The target is a PqqD family protein from Citromicrobium: MGFSMVAEDAVIAREESALSSQVEDRVMIMNIDTGTYYEIDKSAARIWDMLEEPKSFGEICDTLCKAYEVERSQCGSDTSRFVEEMKDLGLLRVDS

The starting binder is a 124-residue nanobody: DVQLVESGGGLVQPGGSLRLSCAYSGSGIRFYAFDWYRQAPGKERELVAGISSDGSTGADSTNYADSVKGRFTISRDSAKNTVYLQMNSLKPEDTAVYYCNAKYRYRYATAEYWGQGTQVTVSS

Modelled complex:
Amino acid sequence: MGFSMVAEDAVIAREESALSSQVEDRVMIMNIDTGTYYEIDKSAARIWDMLEEPKSFGEICDTLCKAYEVERSQCGSDTSRFVEEMKDLGLLRVDS
Amino acid sequence: DVQLVESGGGLVQPGGSLRLSCAYSGSGIRFYAFDWYRQAPGKERELVAGISSDGSTGADSTNYADSVKGRFTISRDSAKNTVYLQMNSLKPEDTAVYYCNAKYRYRYATAEYWGQGTQVTVSS
Repeated sequence: MGFSMVAEDAVIAREESALSSQVEDRVMIMNIDTGTYYEIDKSAARIWDMLEEPKSFGEICDTLCKAYEVERSQCGSDTSRFVEEMKDLGLLRVDS
Repeated sequence: DVQLVESGGGLVQPGGSLRLSCAYSGSGIRFYAFDWYRQAPGKERELVAGISSDGSTGADSTNYADSVKGRFTISRDSAKNTVYLQMNSLKPEDTAVYYCNAKYRYRYATAEYWGQGTQVTVSS
């Protein structure tokens, strides 16, 4: 299990280049800068949906913890992995 | 970044053969699936052939559209980073732009990449 240095007050937001739409129960994203298409896993789609507006890392984790009744540290680990992957793909940004 | 480049298209008479190539590049990326699609003028893009290597059998799995089964063969050469479509017994109905598609799996997302296409024209 890797650790992430995403601060609780870091603001997470969708990149403007990441255009998303919902097709049935799946989230599809196009990075208009690269022309690459992505389908987001159903389990991770909830975090993406929460980010219609920017939210802090802590807000995301608190919401997921409450919704799934899991340990806060597990929420933090899962959320930071998702955020880092999406950042690397140019789909999310992290402002701290 | 990932690039897919198709080649090998051209003009051929009915009954002839062509081999299309899709050369792919990217920083050591291992794609789990490749597909060939085609799009004829005024028609929707359609799947022609696919090849995937999920590793469960140790060999690639292939699939074909009914209209090309027995005439087309998809294959790949991982040492050359190339996927092939061998097209035999070509018919005028096979005239289309042929596109290569590759899929890569990230932890939370599946990326899909497309080439620019290569024209195949079957005409006397």

The site combines the target's strand residues Met28 and Thr36 through Ile40, loop residue Asp41, and helical residues Asp78, Arg81, Phe82, Glu85 and Leu89. The nanobody engages it mainly through its CDR3 loop. Numbering runs sequentially along each chain and follows no antibody scheme. All structures and binding outcomes here are computed rather than measured. Each candidate is made from the best design so far, the incumbent, which is initially the starting binder.

We begin with tyrosine 108 to tryptophan and alanine 111 to asparagine. In simulations of the complex, this candidate binds far less favorably than the incumbent. The binder's Tyr108 lies against target Ala44, Arg81, Phe82 and Glu85, and its Ala111 touches target Tyr38. The candidate has no reliable placement, so explanations are inferences: tryptophan may be too bulky, or asparagine too polar beside an aromatic ring.

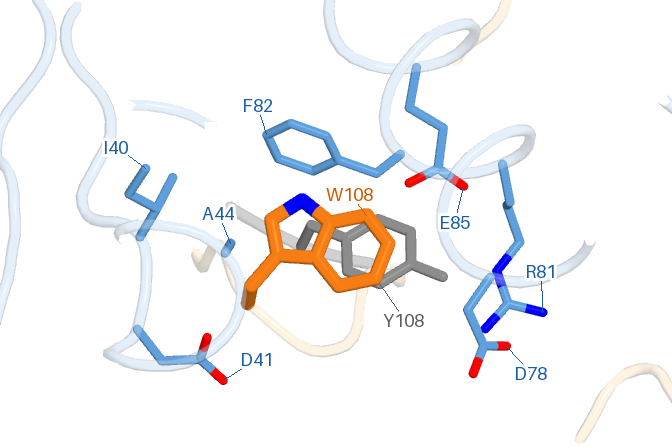
Tyrosine 108 to tryptophan, with the old side chain gray, the new one orange, and target residues including Arg81, Phe82 and Glu85 blue. In every panel, a dashed line is a polar contact in that particular model; the text goes by what most predictions agree on, which may be fewer bonds.

The binder bearing tyrosine 108 to isoleucine and threonine 110 to asparagine is predicted to fall far short of the incumbent. Its position on the target is uncertain. Isoleucine lacks the flat ring that meets the target helix. Binder Thr110 makes a backbone hydrogen bond with target Glu39, and asparagine may be less inclined to adopt the extended shape that such pairing needs.

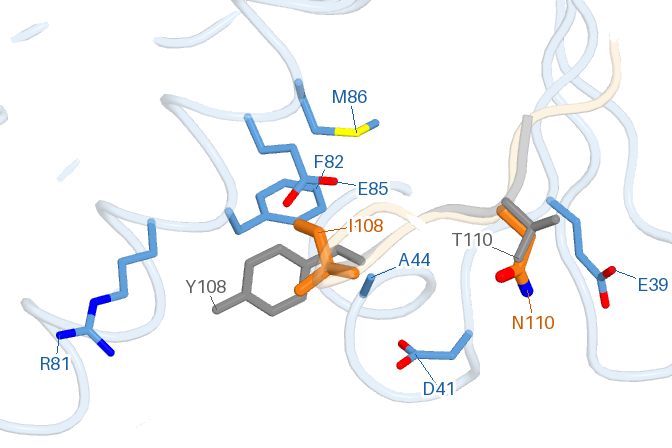
Tyrosine 108 to isoleucine and threonine 110 to asparagine, near target Glu39, Asp41 and Phe82.

The model says that tyrosine 106 to aspartate with tyrosine 108 to lysine greatly weakens the interface. Binder Tyr106 rests on target Glu85 and Leu89, where aspartate would face a like charge and a hydrophobic surface. Lysine at 108 would bring positive charge toward target Arg81. Either could explain why no convincing complex emerges.

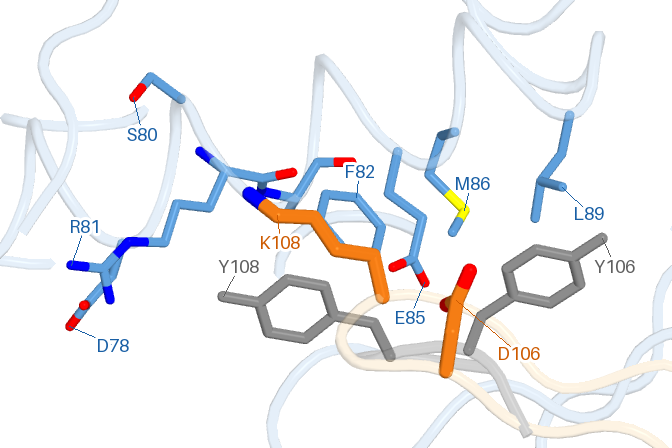
Tyrosine 106 to aspartate and tyrosine 108 to lysine, overlaid on the earlier design's pose beside target Arg81, Glu85 and Leu89.

Now take tyrosine 108 to isoleucine with alanine 109 to glycine. Judged against the incumbent, the predicted hold is far looser. The ring at 108 is gone again, and glycine may slacken the backbone where binder Ala109 hydrogen-bonds to target Glu85. The new contacts cannot be assigned with confidence.

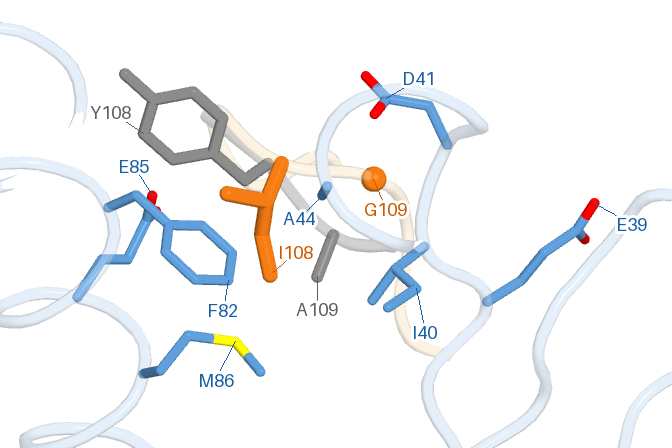
Tyrosine 108 to isoleucine and alanine 109 to glycine, with target Ile40, Phe82 and Glu85.

As for alanine 33 to glycine with tyrosine 108 to phenylalanine, the nanobody ends up binding better in the model. Phe108 keeps tyrosine's packing partners and its backbone hydrogen bonds to target Asp41 and Glu85. Next door, binder Ala109 trades its bond to Glu85 for contact with target Ile40. Losing the hydroxyl plausibly suits the partly hydrophobic surroundings of target Phe82. Position 33, in CDR1, makes no lasting target contact before or after, but could act indirectly. Both mutations carry forward in the new incumbent.

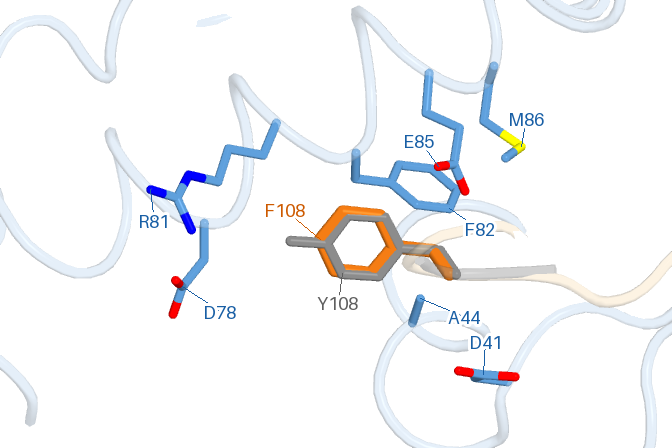
Tyrosine 108 to phenylalanine, among target Asp41, Ala44, Arg81, Phe82 and Glu85.

With alanine 109 to lysine and tyrosine 113 to isoleucine, simulated binding is much less favorable than the incumbent's. No dependable arrangement appears. A long, charged lysine may not fit where the binder's small Ala109 meets target Ile40, and isoleucine removes the ring that binder Tyr113 lays on target Thr36.

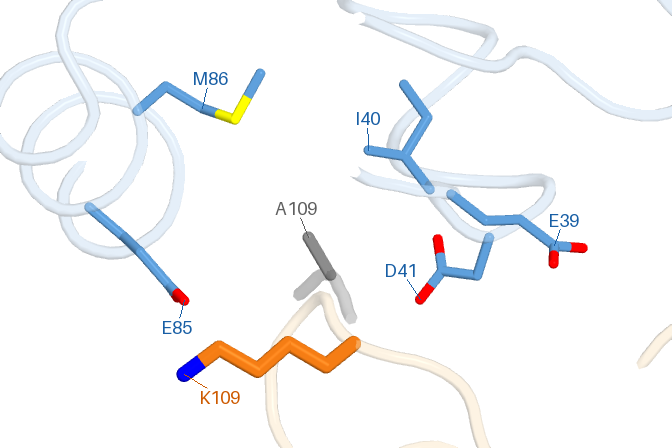
Alanine 109 to lysine, near target Ile40, Asp41 and Glu85.

The candidate carrying phenylalanine 108 to tryptophan and alanine 109 to proline is expected to underperform the incumbent by a wide margin. Tryptophan enlarges a ring already surrounded by target residues, while proline removes a backbone NH and constrains the loop beside target Ile40. Both are plausible problems, though the model offers no trustworthy geometry to check.

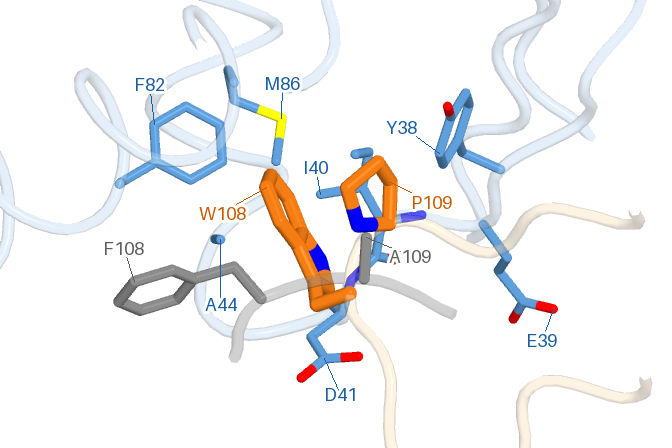
Phenylalanine 108 to tryptophan and alanine 109 to proline, superimposed on the earlier design's pose with target Ile40, Asp41 and Phe82.

According to the model, phenylalanine 108 to tyrosine with tyrosine 113 to proline severely weakens the interface. The binder no longer docks convincingly. Since the starting design docks with Tyr108, suspicion falls mainly on proline. It removes the ring touching target Thr36 and may distort the adjacent backbone pairing between binder Glu112 and target Tyr37.

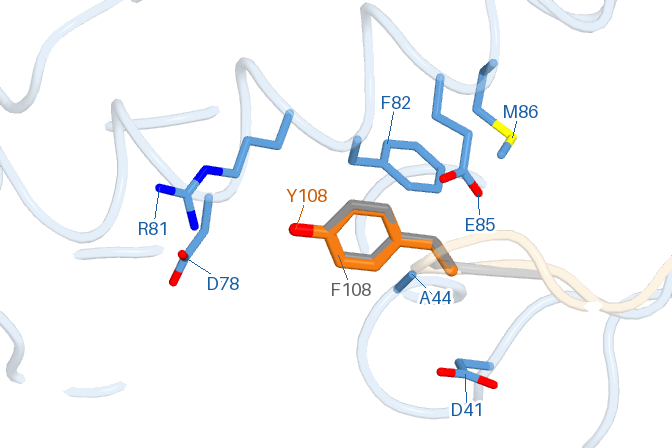
Phenylalanine 108 to tyrosine, with target Asp78, Arg81, Phe82 and Glu85.

Consider tyrosine 106 to glutamate with alanine 111 to valine. The computed grip is far looser than the incumbent's. In the incumbent, Tyr106 touches target Tyr38, Glu85 and Leu89, and Ala111 also meets Tyr38. Glutamate could repel Glu85, and branched valine could crowd Tyr38, but the candidate's own contacts remain unresolved.

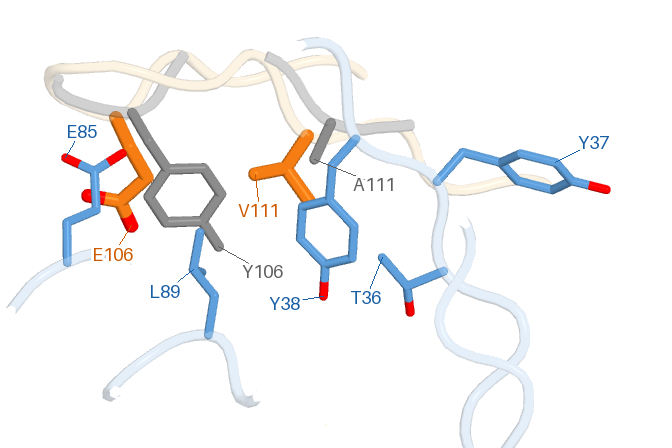
Tyrosine 106 to glutamate and alanine 111 to valine, beside target Tyr38, Glu85 and Leu89.

With aspartate 54 to glycine and tyrosine 106 to leucine, predicted binding ends up worse than the incumbent's. Leu106 still reaches target Tyr38 and Leu89 but loses tyrosine's contact with Glu85, suggesting that a smaller hydrophobic group does part of the ring's job. Binder position 54, in CDR2, has no stable target contact in either form, although its mutation may contribute.

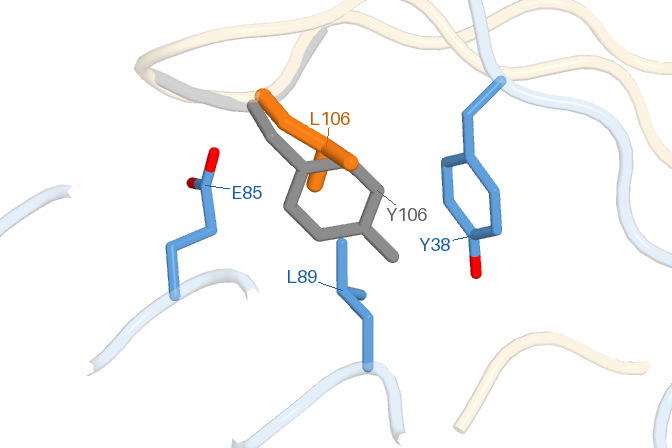
Tyrosine 106 to leucine, with target Tyr38, Glu85 and Leu89.

In simulations, the candidate with arginine 107 to glutamate and phenylalanine 108 to tryptophan binds far less favorably than the incumbent. Binder Arg107 sits close to target Arg81, so reversing its charge looks reasonable, yet no clear binding mode results. Every candidate containing Trp108 has fared similarly, which points toward the larger ring without isolating it.

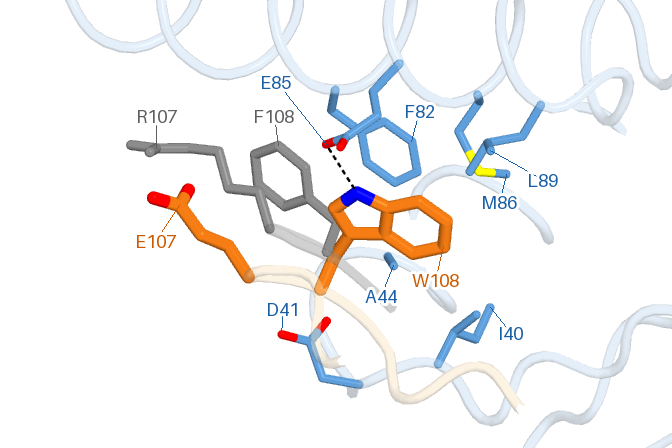
Arginine 107 to glutamate and phenylalanine 108 to tryptophan, near target Asp41, Phe82 and Glu85.

The binder bearing phenylalanine 108 to asparagine and tyrosine 113 to serine trails the incumbent badly in the predictions. Small polar groups replace the rings that cover target Phe82 and Thr36. Lost packing at both places could account for the lack of a well-defined complex.

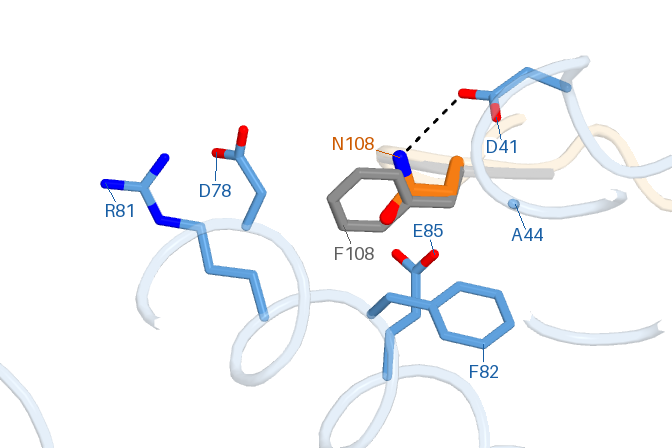
Phenylalanine 108 to asparagine, among target Ala44, Arg81, Phe82 and Glu85.

For phenylalanine 108 to arginine with tyrosine 113 to leucine, the model reports a much weaker interface. It cannot place this candidate securely. Although the site offers acidic partners, arginine would also confront target Arg81 and hydrophobic Phe82. Leucine may meanwhile cover target Thr36 less well than tyrosine does.

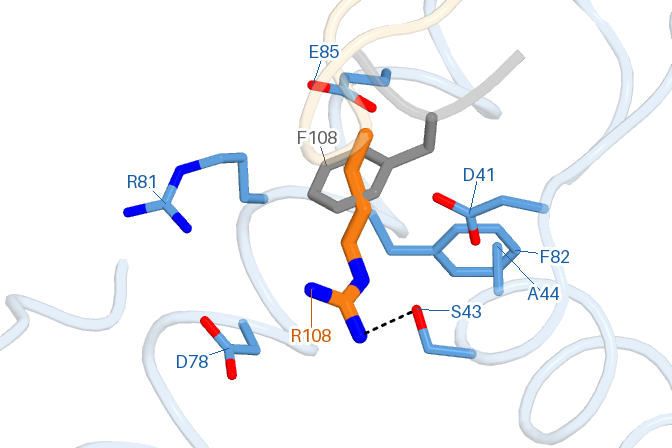
Phenylalanine 108 to arginine, with target Asp41, Asp78, Arg81 and Phe82.

Next come tyrosine 106 to phenylalanine and phenylalanine 108 to isoleucine. Compared with the incumbent, the modelled hold is far looser. The bound orientation is unclear, but Phe106 preserves a ring that could still meet target Leu89. Isoleucine is the likelier cause, consistent with the earlier Ile108 candidates: hydrophobicity alone seems insufficient beside target Phe82.

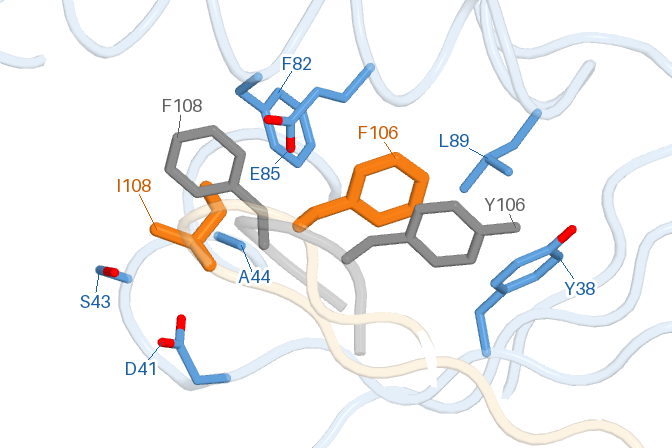
Tyrosine 106 to phenylalanine and phenylalanine 108 to isoleucine, near target Tyr38, Phe82 and Leu89.

As for tyrosine 106 to leucine with alanine 109 to valine, the nanobody is predicted to bind far worse than the incumbent. Leu106 has already proved compatible with a defined complex in the model, whereas this candidate yields none. Valine is therefore the stronger suspect, perhaps because there is little room beyond alanine's methyl group at target Ile40.

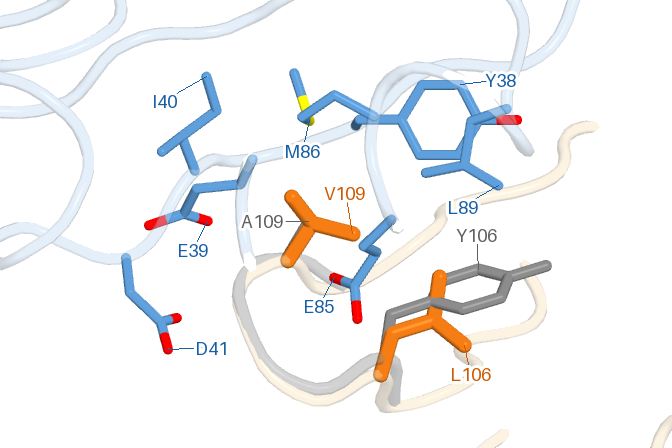
Tyrosine 106 to leucine and alanine 109 to valine, with target Tyr38, Ile40 and Leu89.

With arginine 107 to glutamate and glutamate 112 to isoleucine, simulated binding is more favorable than the incumbent's. Glu107 replaces the like-charge encounter at target Arg81 with a salt bridge. It keeps the packing there and the backbone hydrogen bond to target Glu85, though it now lies near that residue's negative charge. Ile112 retains the backbone pairing with target Tyr37, and its branched side chain may favor a strand shape.

Elsewhere, binder Trp114 picks up contact with Tyr37, Ala109 leaves target Ile40 and regains its bond to Glu85, and Phe108 loses its backbone bond to target Asp41. The salt bridge is an appealing explanation, but neither mutation is tested alone. Both pass into the new incumbent.

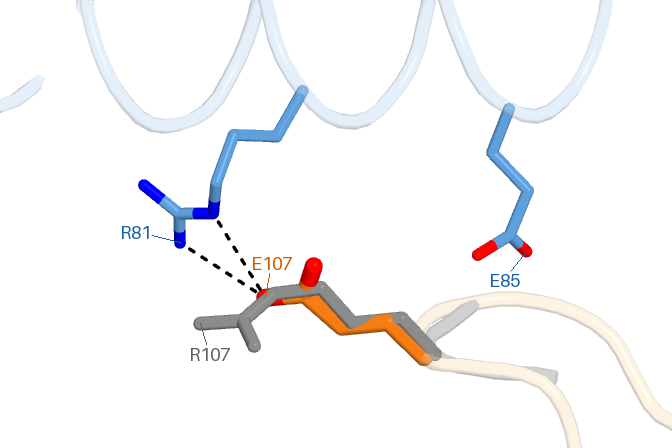
Arginine 107 to glutamate, beside target Arg81 and Glu85.

The binder bearing serine 53 to threonine and tyrosine 106 to leucine is predicted to perform about like the incumbent, which stays in place. Position 53, in CDR2, has no persistent target contact either way. Leu106 keeps target Leu89 and exchanges Glu85 for Tyr38. Binder Phe108 recovers its bond to target Asp41, while Ala109 shifts from Glu85 back to Ile40. These exchanges may balance, but they do not clearly explain why the earlier Leu106 candidate with Gly54 loses ground.

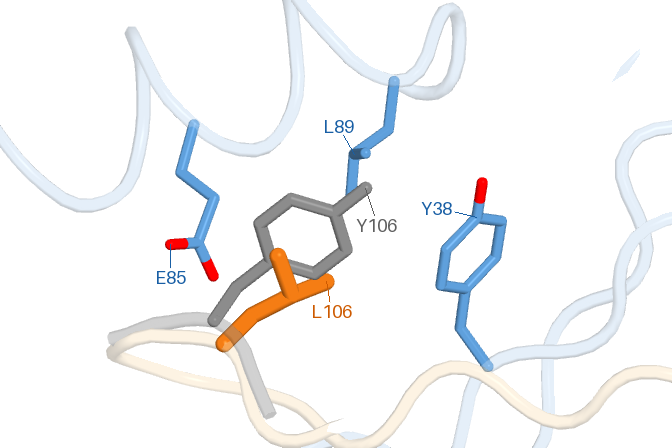
Tyrosine 106 to leucine, alongside target Tyr38, Glu85 and Leu89.

The model says that tyrosine 106 to asparagine with phenylalanine 108 to methionine sharply weakens the interface. No credible placement remains. Asparagine offers little hydrophobic surface to target Leu89, and flexible methionine may be a poor substitute for a rigid ring against target Arg81, Phe82 and Glu85.

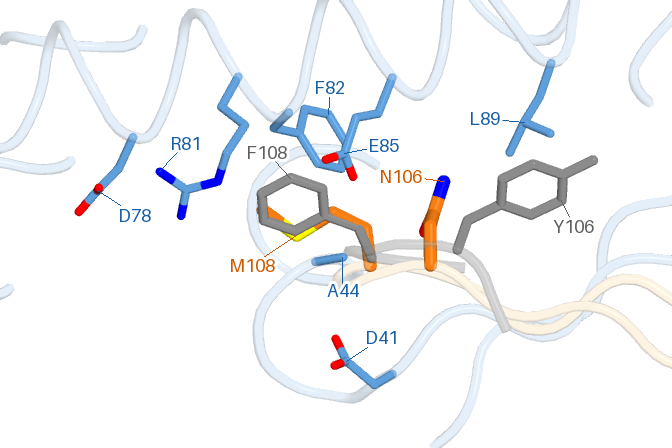
Tyrosine 106 to asparagine and phenylalanine 108 to methionine, with target Arg81, Phe82, Glu85 and Leu89.

The best design overall combines alanine 33 to glycine, arginine 107 to glutamate, tyrosine 108 to phenylalanine and glutamate 112 to isoleucine. It is predicted to bind far better than the starting nanobody, with moderate confidence in the modelled interface.

Its sequence is: DVQLVESGGGLVQPGGSLRLSCAYSGSGIRFYGFDWYRQAPGKERELVAGISSDGSTGADSTNYADSVKGRFTISRDSAKNTVYLQMNSLKPEDTAVYYCNAKYRYEFATAIYWGQGTQVTVSS

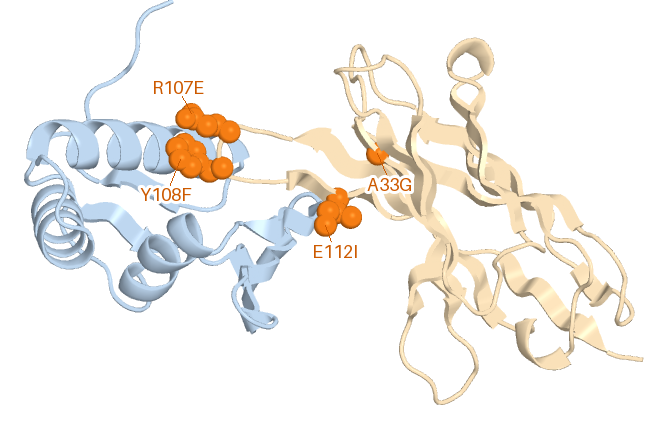
The whole final complex, with the target pale blue, the binder pale orange, and side chains that differ from the start as orange spheres.

For this target, the predictions favor a CDR3 that pairs with the strand while packing against the helix. Binder Thr110 and Ile112, both good strand formers, make backbone bonds to target Glu39 and Tyr37. Around them, binder Ala111, Tyr113 and framework Trp114 cover target Tyr38, Thr36 and Tyr37, respectively. Facing the helix, the favored binder has phenylalanine at 108 against target Phe82, an acidic residue at 107 opposite target Arg81, and a small alanine at 109. Position 106 supplies hydrophobic surface for target Leu89, with tyrosine retained and leucine tolerated in one setting.

The predictions discourage larger, nonaromatic or charged side chains at 108, acidic or small polar ones at 106, and replacement of Ala109, Thr110, Ala111 or Tyr113. Because the mutations come in pairs, these preferences are inferences, best supported at 108, where only phenylalanine and tyrosine appear in well-defined complexes.